A tryptophan in a loop, just after two acidic residues, marks this site on the RadC-like JAB domain-containing protein from Sphingomonadaceae. The binder is an antibody Fv. Nothing here is measured; every structure and outcome is a prediction.

Target: MPLLDSTQFLLLNDEWTPIHRVSADDDWREVVHELLQHDSQWLVIEQQRFDDQSPAPRWADIRFSRAISRRLRPIEVKLADHVIQGRGHHFSFRAAGLL

Starting Fv: VH: QVQLVQSGAEVKKPGASVKVSCKASGYNFILGGSHWVRQAPGQGLEWMGYIRPKKGNTKYAQNFQDRVTMTRDTSISTAYMELSRLRSDDTAVYYCARGVIPVSLLFFEYWGQGTTVTVSS VL: DIVMSQSPSSLSASVGDRVTITCKSSQSLYKSNLQDNLLAWYQQKPGKSPKLLIYWASTRQSGVPDRFSGSGSGTDFTLTISSLQPEDFATYYCQQAYNGWTFGQGTKLEIK

Backbone model:
């Protein structure tokens, strides 16, 4: 997880409707509990860049995105997007072809 | 980039039906929902309903429930809105709209250019 | 149905002014499981489609100038334009997405 950035997981149903939000600071077991309790099939990483800096992805963000995808695979949850917000703009991993 | 292109203006008589199309590009059409919003001359925005292209399921605003039908053709990335039993107060600009992540499909990031429907005798 | 009421219905202002538009919902738009308010603001110029300005009550859409800000929670929400520019004269709408989708009646911002 990128240091100092504020990161949350937005849980989506099968039609990409938001149903729950969980802090990325929570223990991963709590994140999985919420995913299973809400029948969530998709997850969005919502990241606010520290001090509203550039949303351009860094190596740590790419590694984090891939680590979350790996952790989701065994429970058959997919990463719908990873979005970084900063400086009045956002970066979408999916729009950029990184997902 | 996401683009929504609607069919052209229509002139109809009371009692007729109109079917407006909305072709999407630059995004995976089957994800999320396609919404329809209308605006009568000099009036505000009025949500009519949505269709979710993946399964084709719909939800309509109560005022339109018995007159509106929303469909889609996923092979050409196109959503349709049909309004039947037209009245003169259905004269309006009809917009298709949708969100994409990160706006979570609840908020309308992208709008079609609008289709003017005029209902007159 | 959730009723959205905007205030004022219209106002006149000059370039450089600070403008405040309010939106009040008939019930709370805060969803605790999302930890957010399901409220957006749109700008519409004559003959044009609406443009999303603010979503989740306070998050600025990409490409929207930082003079636009949204605030509020629950039932009371505010759109603020800190220093009006000539291109900001338009009609502004709030929209809830808590239960269904409904818009406020609009606020027309005119040049003085």
């Amino acid at each position: 997880m990128p240091l100092l950035d504020s990161t949350q997981f937005l849980l989506l149903n099968d039609e990409w409707t938001p149903i729950h939000r969980v802090s990325a600071d929570d223990d991963w077991r709590e994140v999985v509990h919420e995913l299973l309790q809400h029948d969530s099939q998709w997850l969005v990483i919502e990241q606010q860049r520290f001090d509203d800096q550039s949303p351009a992805p860094r190596w740590a963000d790419i590694r984090f995105s891939r680590a979350i995808s790996r952790r989701l695979r065994p429970i058959e949850v997919k990463l719908a997007d990873h979005v970084i917000q900063g400086r009045g703009h956002h970066f979408s991993f999916r729009a950029a072809g990184l997902l | 980039q996401v683009q929504l292109v609607q069919s052209g203006a229509e002139v109809k008589k009371p009692g007729a039906s109109v079917k407006v199309s909305c072709k999407a590009s630059g995004y995976n059409f089957i994800l999320g929902g396609s919404h329809w919003v209308r605006q009568a001359p000099g009036q505000g925005l009025e949500w009519m309903g949505y269709i979710r292209p993946k399964k084709g399921n719909t939800k309509y605003a109560q005022n339109f429930q018995d007159r509106v039908t929303m469909t889609r053709d996923t092979s050409i990335s196109t959503a349709y809105m049909e309004l039947s039993r037209l009245r003169s107060d259905d004269t309006a600009v009809y917009y298709c709209a949708r969100g994409v992540i990160p706006v979570s499909l609840l908020f309308f990031e992208y709008w079609g250019q609008g289709t003017t429907v005029t209902v007159s005798s | 149905d959730i009723v959205m009421s905007q205030s004022p219905s219209s106002l006149s202002a000059s370039v450089g002014d600070r403008v405040t538009i309010t939106c009040k919902s008939s019930q709370s738009l805060y969803k605790s499981n999302l930890q957010d308010n399901l409220l957006a603001w749109y700008q519409q110029k004559p003959g044009k489609s609406p443009k999303l300005l603010i979503y989740w009550a306070s998050t600025r859409q990409s490409g929207v100038p930082d003079r636009f800000s949204g605030s509020g929670s629950g039932t009371d929400f505010t759109l603020t334009i800190s220093s009006l520019q000539p291109e900001d004269f338009a009609t502004y709408y709030c929209q809830q997405a808590y239960n269904g989708w409904t818009f406020g009646q609009g606020t027309k911002l005119e040049i003085k």

Numbering runs sequentially along each chain, and residues without a chain label belong to the target. The heavy chain meets the loop holding D14, E15 and W16, while light-chain CDR-L1 follows the strand from I19 to R21. Each design is built on the best so far, called the reference, and compared with it.

The first substitution is heavy-chain R52L in CDR-H2, replacing an arginine that salt-bridges E15 and hydrogen-bonds to T17. Predicted binding is stronger, and this becomes the reference. Leucine simply rests against E15, suggesting that packing serves this position better than those polar bonds.

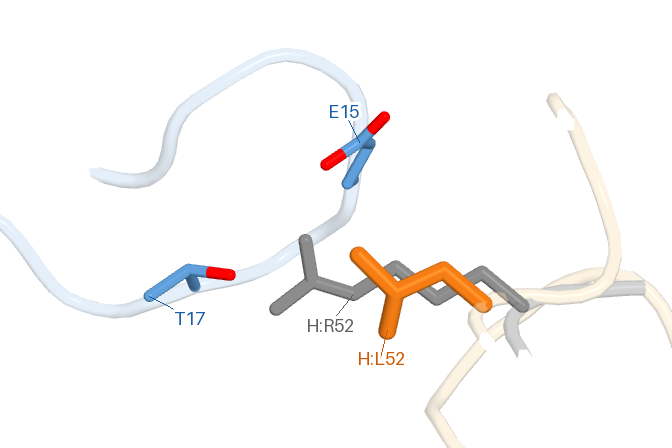
Heavy-chain R52L beside E15 and T17, with the old side chain gray, the new one orange and target residues blue. In every panel, a dashed line is a polar contact in that particular model; the discussion ignores those that don't recur across predictions.

Next, heavy-chain I101L joins light-chain D36A and W56F. The CDR-H3 isoleucine lies against W16 and D81, the aspartate pairs with R21, and the CDR-L2 tryptophan grazes R21. Predicted affinity falls sharply. No reliable pose emerges, so the loss of the negative charge is only one possible cause.

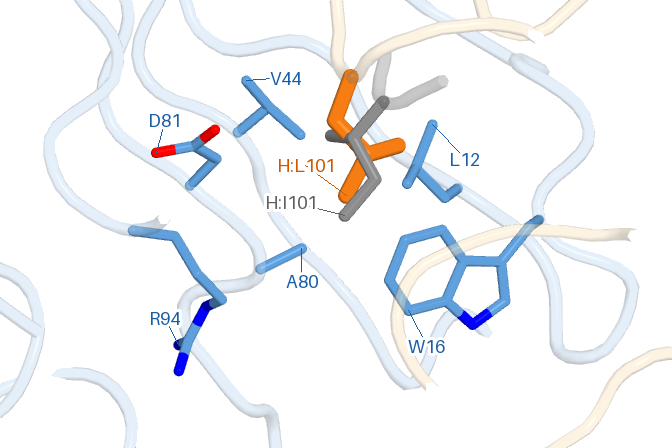
Heavy-chain I101L among W16, D81 and their neighbours.

Heavy-chain L105A shortens a CDR-H3 leucine touching T17, while light-chain D36N neutralizes the partner of R21. The design scores level with the reference and is not kept. Alanine brushes W16, asparagine brushes R21, and heavy-chain K54 gains a salt bridge to D14, which may offset the one lost.

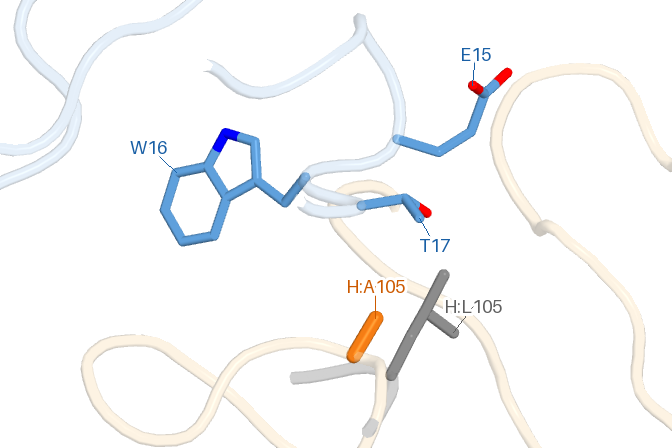
Heavy-chain L105A near E15, W16 and T17.

Light-chain N33F replaces an asparagine that hydrogen-bonds to the I19 backbone, and light-chain S62H a CDR-L2 serine against H89 and H90. Predicted binding is weaker. Phenylalanine keeps H20 packing and the backbone pairing with R21, while histidine touches only H90. Lost hydrogen bonds to I19 and H20 plausibly contribute.

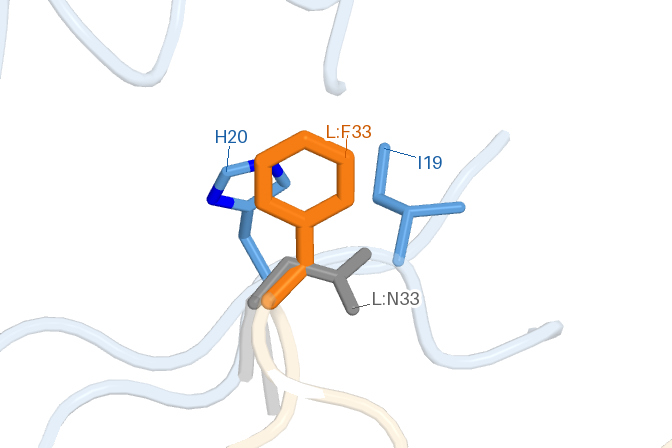
Light-chain N33F beside I19 and H20.

Heavy-chain K55H and P102V alter a lysine paired with D14 and a proline on V44. With them, light-chain L34T changes a leucine spanning P18, I19 and H20. This scores far below the reference. The pose is too uncertain to interpret, though histidine is usually uncharged and threonine offers less nonpolar surface.

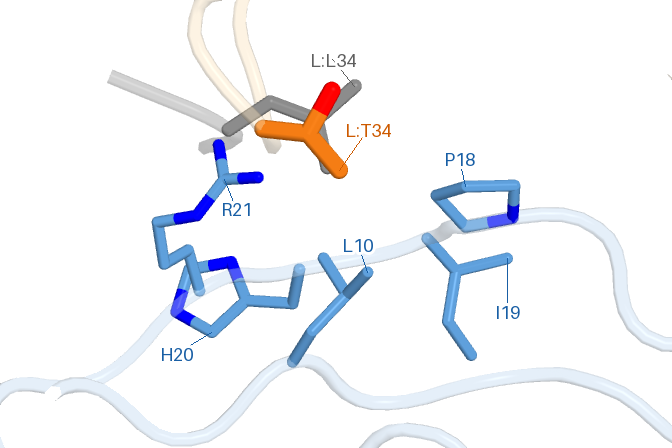
Light-chain L34T with L10 and the stretch from P18 to R21.

Heavy-chain L106F enlarges a CDR-H3 side chain resting on P18. Predicted affinity hardly moves, so leucine stays. The ring also sits on P18, which seems to accept either hydrophobe, although heavy-chain I101 loses its packing against D81.

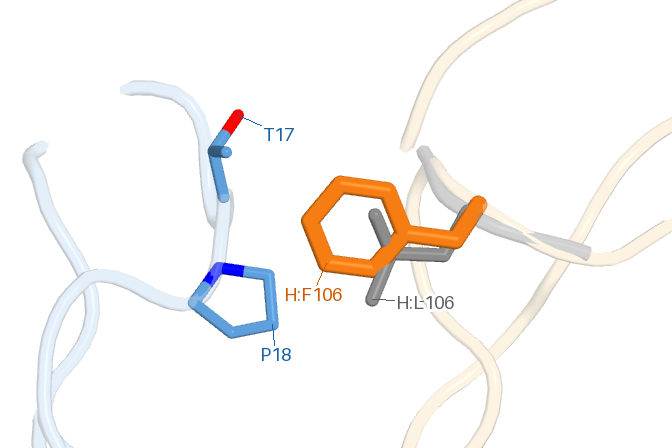
Heavy-chain L106F beside T17 and P18.

Another design combines heavy-chain I101M and P102I, at the contacts with W16, D81 and V44, with light-chain L34D over P18 to H20. Predicted binding is much weaker. The Fv shifts, both new heavy-chain residues reach E46, and light-chain N33 and Q35 lose their hydrogen bonds to R21. Aspartate only skims R21, so charge may be a poor replacement for leucine's packing.

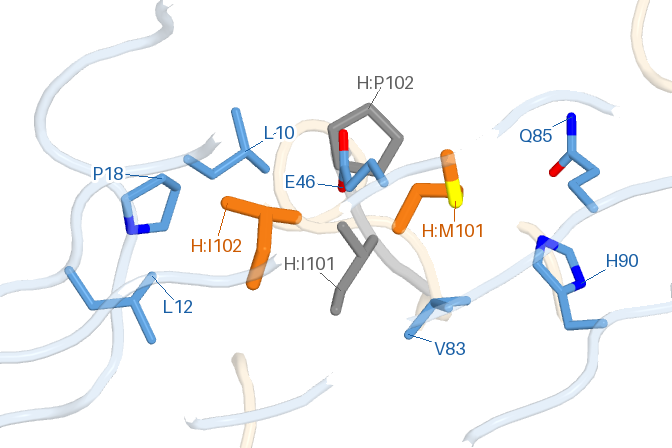
Heavy-chain I101M and P102I near L10, E46 and V83, with the old binder laid onto the new pose.

Heavy-chain P102I, at the V44 contact, now comes with light-chain N33L and L34N, where the old residues hold P18 to R21. Predicted affinity drops steeply, with no dependable pose. Reversing the polar and nonpolar pair along the strand may hurt, but so may replacing the proline.

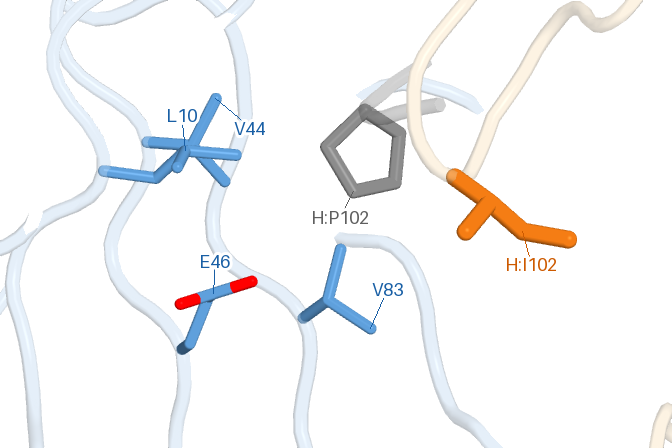
Heavy-chain P102I laid onto the earlier design's pose, near L10, V44, E46 and V83.

Heavy-chain P102E puts an acid at the V44 contact, and light-chain Y55F removes a framework hydroxyl bonded to Q85. The pair scores below the reference. Glutamate ends up near the like-charged D81 and phenylalanine only grazes H90, so repulsion and the missing bond could both matter.

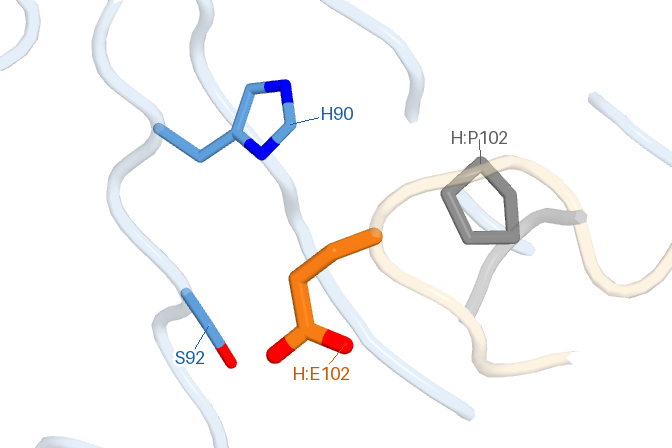
Heavy-chain P102E with H90 and S92, the old binder overlaid on the new pose.

Heavy-chain S104L and light-chain D36I and Y55L put aliphatic side chains where the originals brush W16, pair with R21 and bond to Q85, respectively. Predicted binding is far weaker. The Fv cannot be placed reliably; removing both polar interactions together is a possible reason.

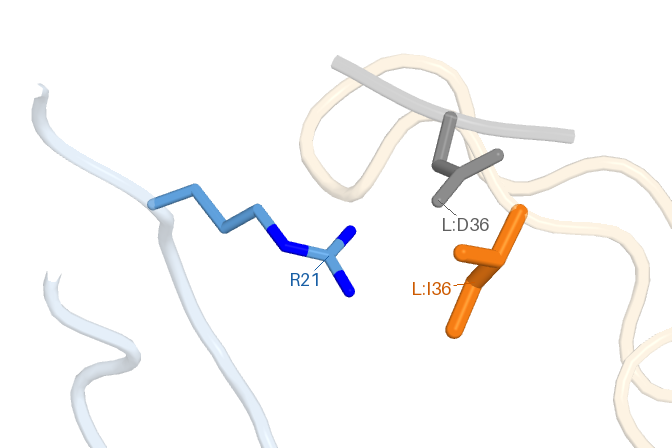
Light-chain D36I beside R21.

Heavy-chain N57K and P102R add positive charge, replacing a CDR-H2 asparagine bonded to E15 and the proline on V44. Predicted affinity falls. Lysine does salt-bridge E15, and arginine lies on V83 and H90, so perhaps losing proline's constraint on the loop outweighs the new contacts.

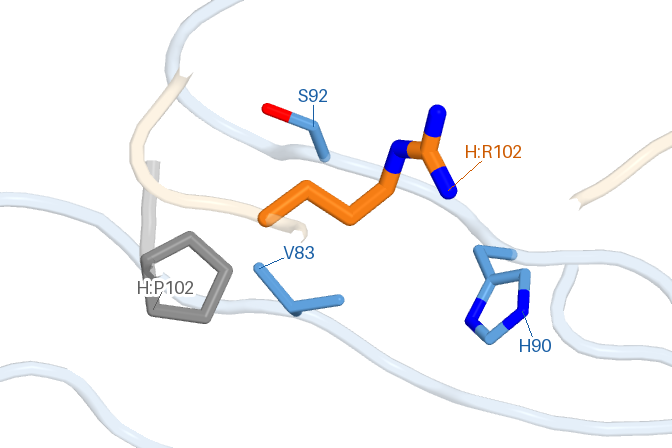
Heavy-chain P102R near V83, H90 and S92, the old binder overlaid on the new pose.

Heavy-chain K55R and L105A change the residues touching D14 and T17, alongside light-chain W101Y at a CDR-L3 position with no consistent contact. This scores above the reference, and all three carry forward. In a shifted pose, arginine bridges both D14 and E15, alanine meets W16, and tyrosine still lacks a steady partner. Heavy-chain K54 pairs with D14 and heavy-chain P102 moves onto W16 and A80, while heavy-chain N57 and light-chain Y55 lose their hydrogen bonds. Arginine's broad charged group plausibly suits adjacent acids, though its effect is not isolated.

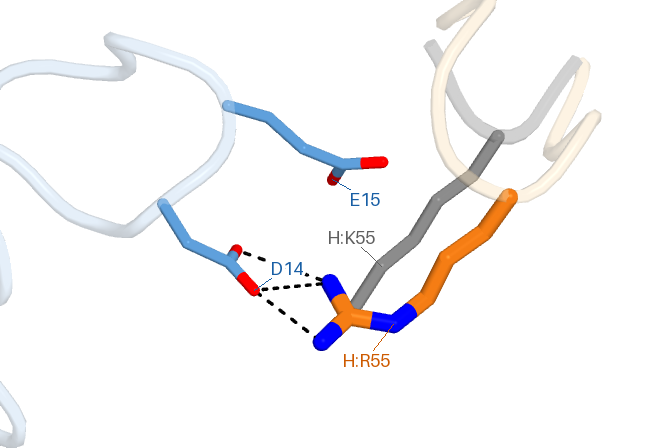
Heavy-chain K55R with D14 and E15.

Heavy-chain P102M replaces the proline now against W16, A80 and D81, and light-chain N33Q lengthens the amide bonded to I19. Predicted binding weakens. Methionine only skims V83, Q85 and H90, glutamine misses the I19 bond, and heavy-chain K54 lets go of D14. Either new side chain may be too long.

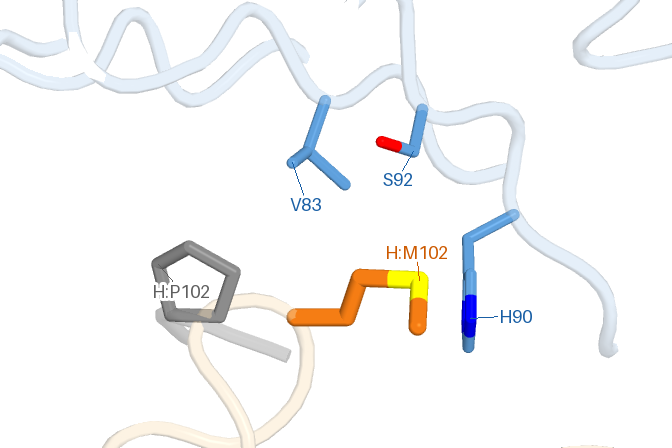
Heavy-chain P102M near V83, H90 and S92, the old binder overlaid on the new pose.

Heavy-chain L31F enlarges the CDR-H1 leucine against W16 and W42, while light-chain Q35L replaces a glutamine bonded to the R21 backbone. Predicted affinity rises, making this the reference. Phenylalanine contacts both tryptophans and leucine lies against R21. Aromatic packing, contact with arginine's aliphatic stem, or both could be responsible.

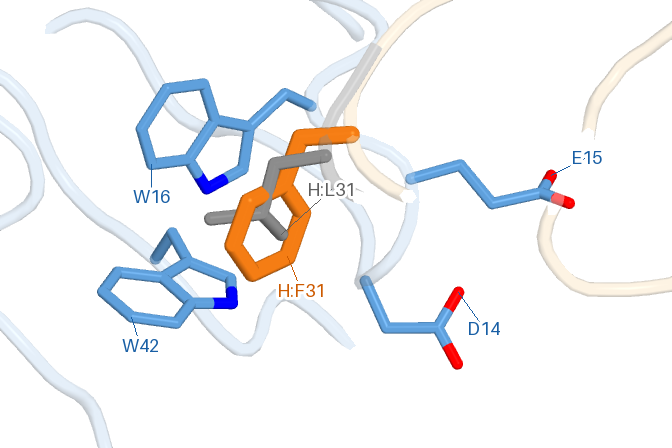
Heavy-chain L31F with D14, E15, W16 and W42.

Light-chain Y55D changes a tyrosine that by now only grazes Q85 and H90. Predicted binding is essentially unchanged, and tyrosine stays. Aspartate finds no steady partner, but light-chain W56, R60 and D66 gain contacts with R21, G88 and H89, respectively. The ring appears dispensable in this pose.

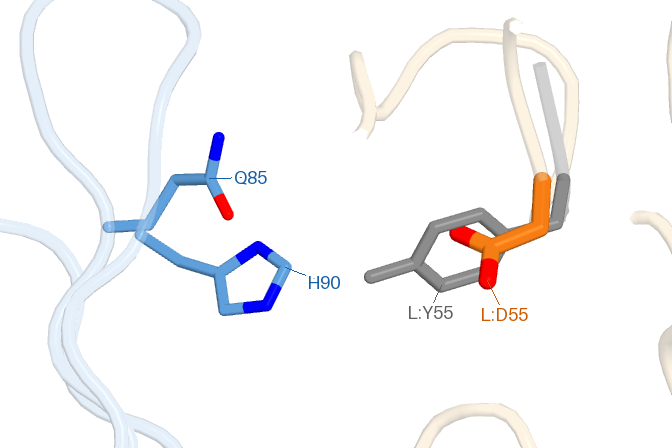
Light-chain Y55D near Q85 and H90.

Light-chain D36I and W56Y replace the aspartate paired with R21 and the tryptophan that brushes it. The design scores far below the reference. Isoleucine scarcely reaches R21, tyrosine skims P18, and heavy-chain R55 loses its bridge to E15. A nonpolar replacement for the aspartate is the likelier culprit, as each design with one fares badly.

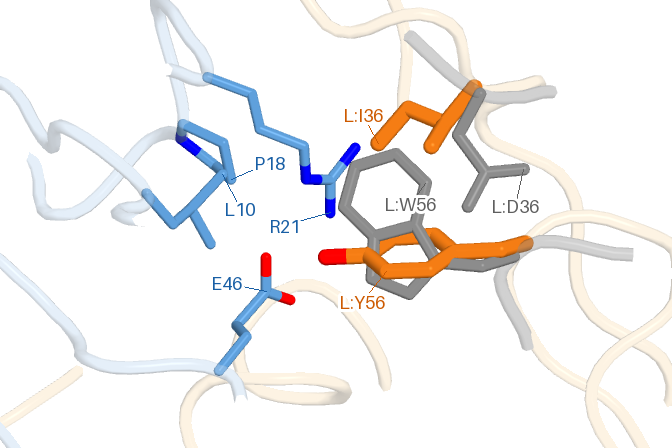
Light-chain W56Y and D36I with L10, P18, R21 and E46.

Heavy-chain I101S shrinks an isoleucine left with only a glancing contact to D81. Predicted binding is stronger, and serine enters the reference. It merely brushes W16, but heavy-chain P102 gains packing on R94 and light-chain R60 on G88. The benefit is probably indirect, with a smaller residue letting the loop settle.

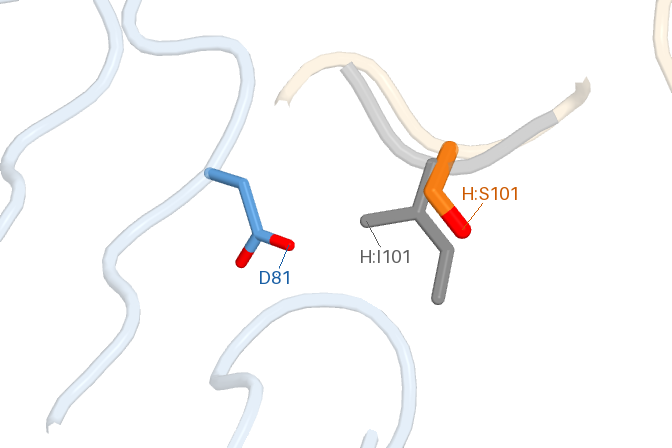
Heavy-chain I101S near D81.

Heavy-chain S101V and V103N change that serine by W16 and a valine resting on V44 and V83. Predicted affinity falls. The new valine grazes D81, asparagine lies against E46, and heavy-chain P102 loses R94. Restored bulk and lost hydrophobic packing are both plausible causes.

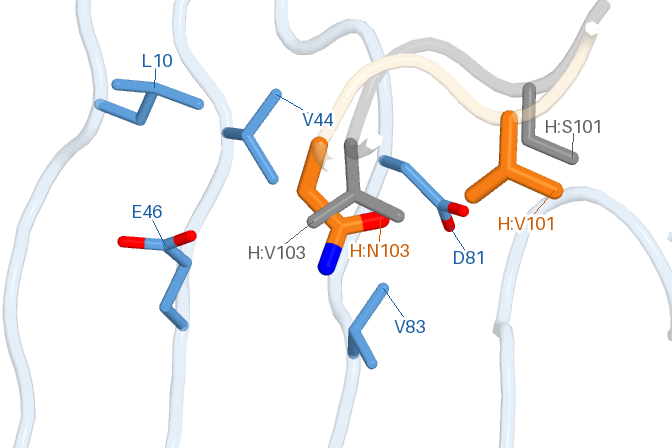
Heavy-chain V103N and S101V among V44, E46, D81 and V83.

The best design carries heavy-chain L31F, R52L, K55R, I101S and L105A with light-chain Q35L and W101Y. Its predicted binding is far stronger than that of the starting Fv, and its interface is modelled with confidence.

Its sequence: VH: QVQLVQSGAEVKKPGASVKVSCKASGYNFIFGGSHWVRQAPGQGLEWMGYILPKRGNTKYAQNFQDRVTMTRDTSISTAYMELSRLRSDDTAVYYCARGVSPVSALFFEYWGQGTTVTVSS VL: DIVMSQSPSSLSASVGDRVTITCKSSQSLYKSNLLDNLLAWYQQKPGKSPKLLIYWASTRQSGVPDRFSGSGSGTDFTLTISSLQPEDFATYYCQQAYNGYTFGQGTKLEIK

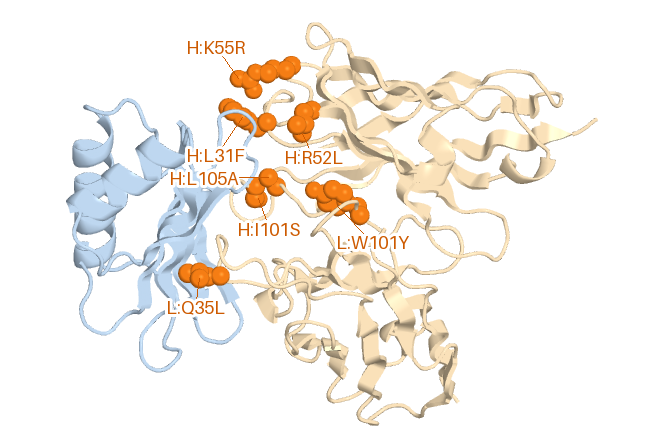
The whole complex, with the target pale blue, the binder pale orange and side chains that differ from the start as orange spheres.

For this target, the predictions favor positive side chains at heavy-chain 54 and 55, facing the D14 and E15 pair, but leucine over arginine at heavy-chain 52. Around W16 they favor an aromatic at heavy-chain 31 and a compact CDR-H3, with heavy-chain S101, P102 and A105. Heavy-chain V103 covers V44 and V83, and either leucine or phenylalanine at heavy-chain 106 covers P18.

Along the strand, the preferred pattern is light-chain N33 for backbone hydrogen bonds, light-chain L34 and L35 for packing, and light-chain D36 opposite R21, where asparagine may be tolerated. The predictions argue against replacing heavy-chain P102 or light-chain N33, making light-chain 34 polar, or making light-chain 36 nonpolar. Most of these preferences rest on combined substitutions; among the gains, only heavy-chain R52L and I101S are tested alone.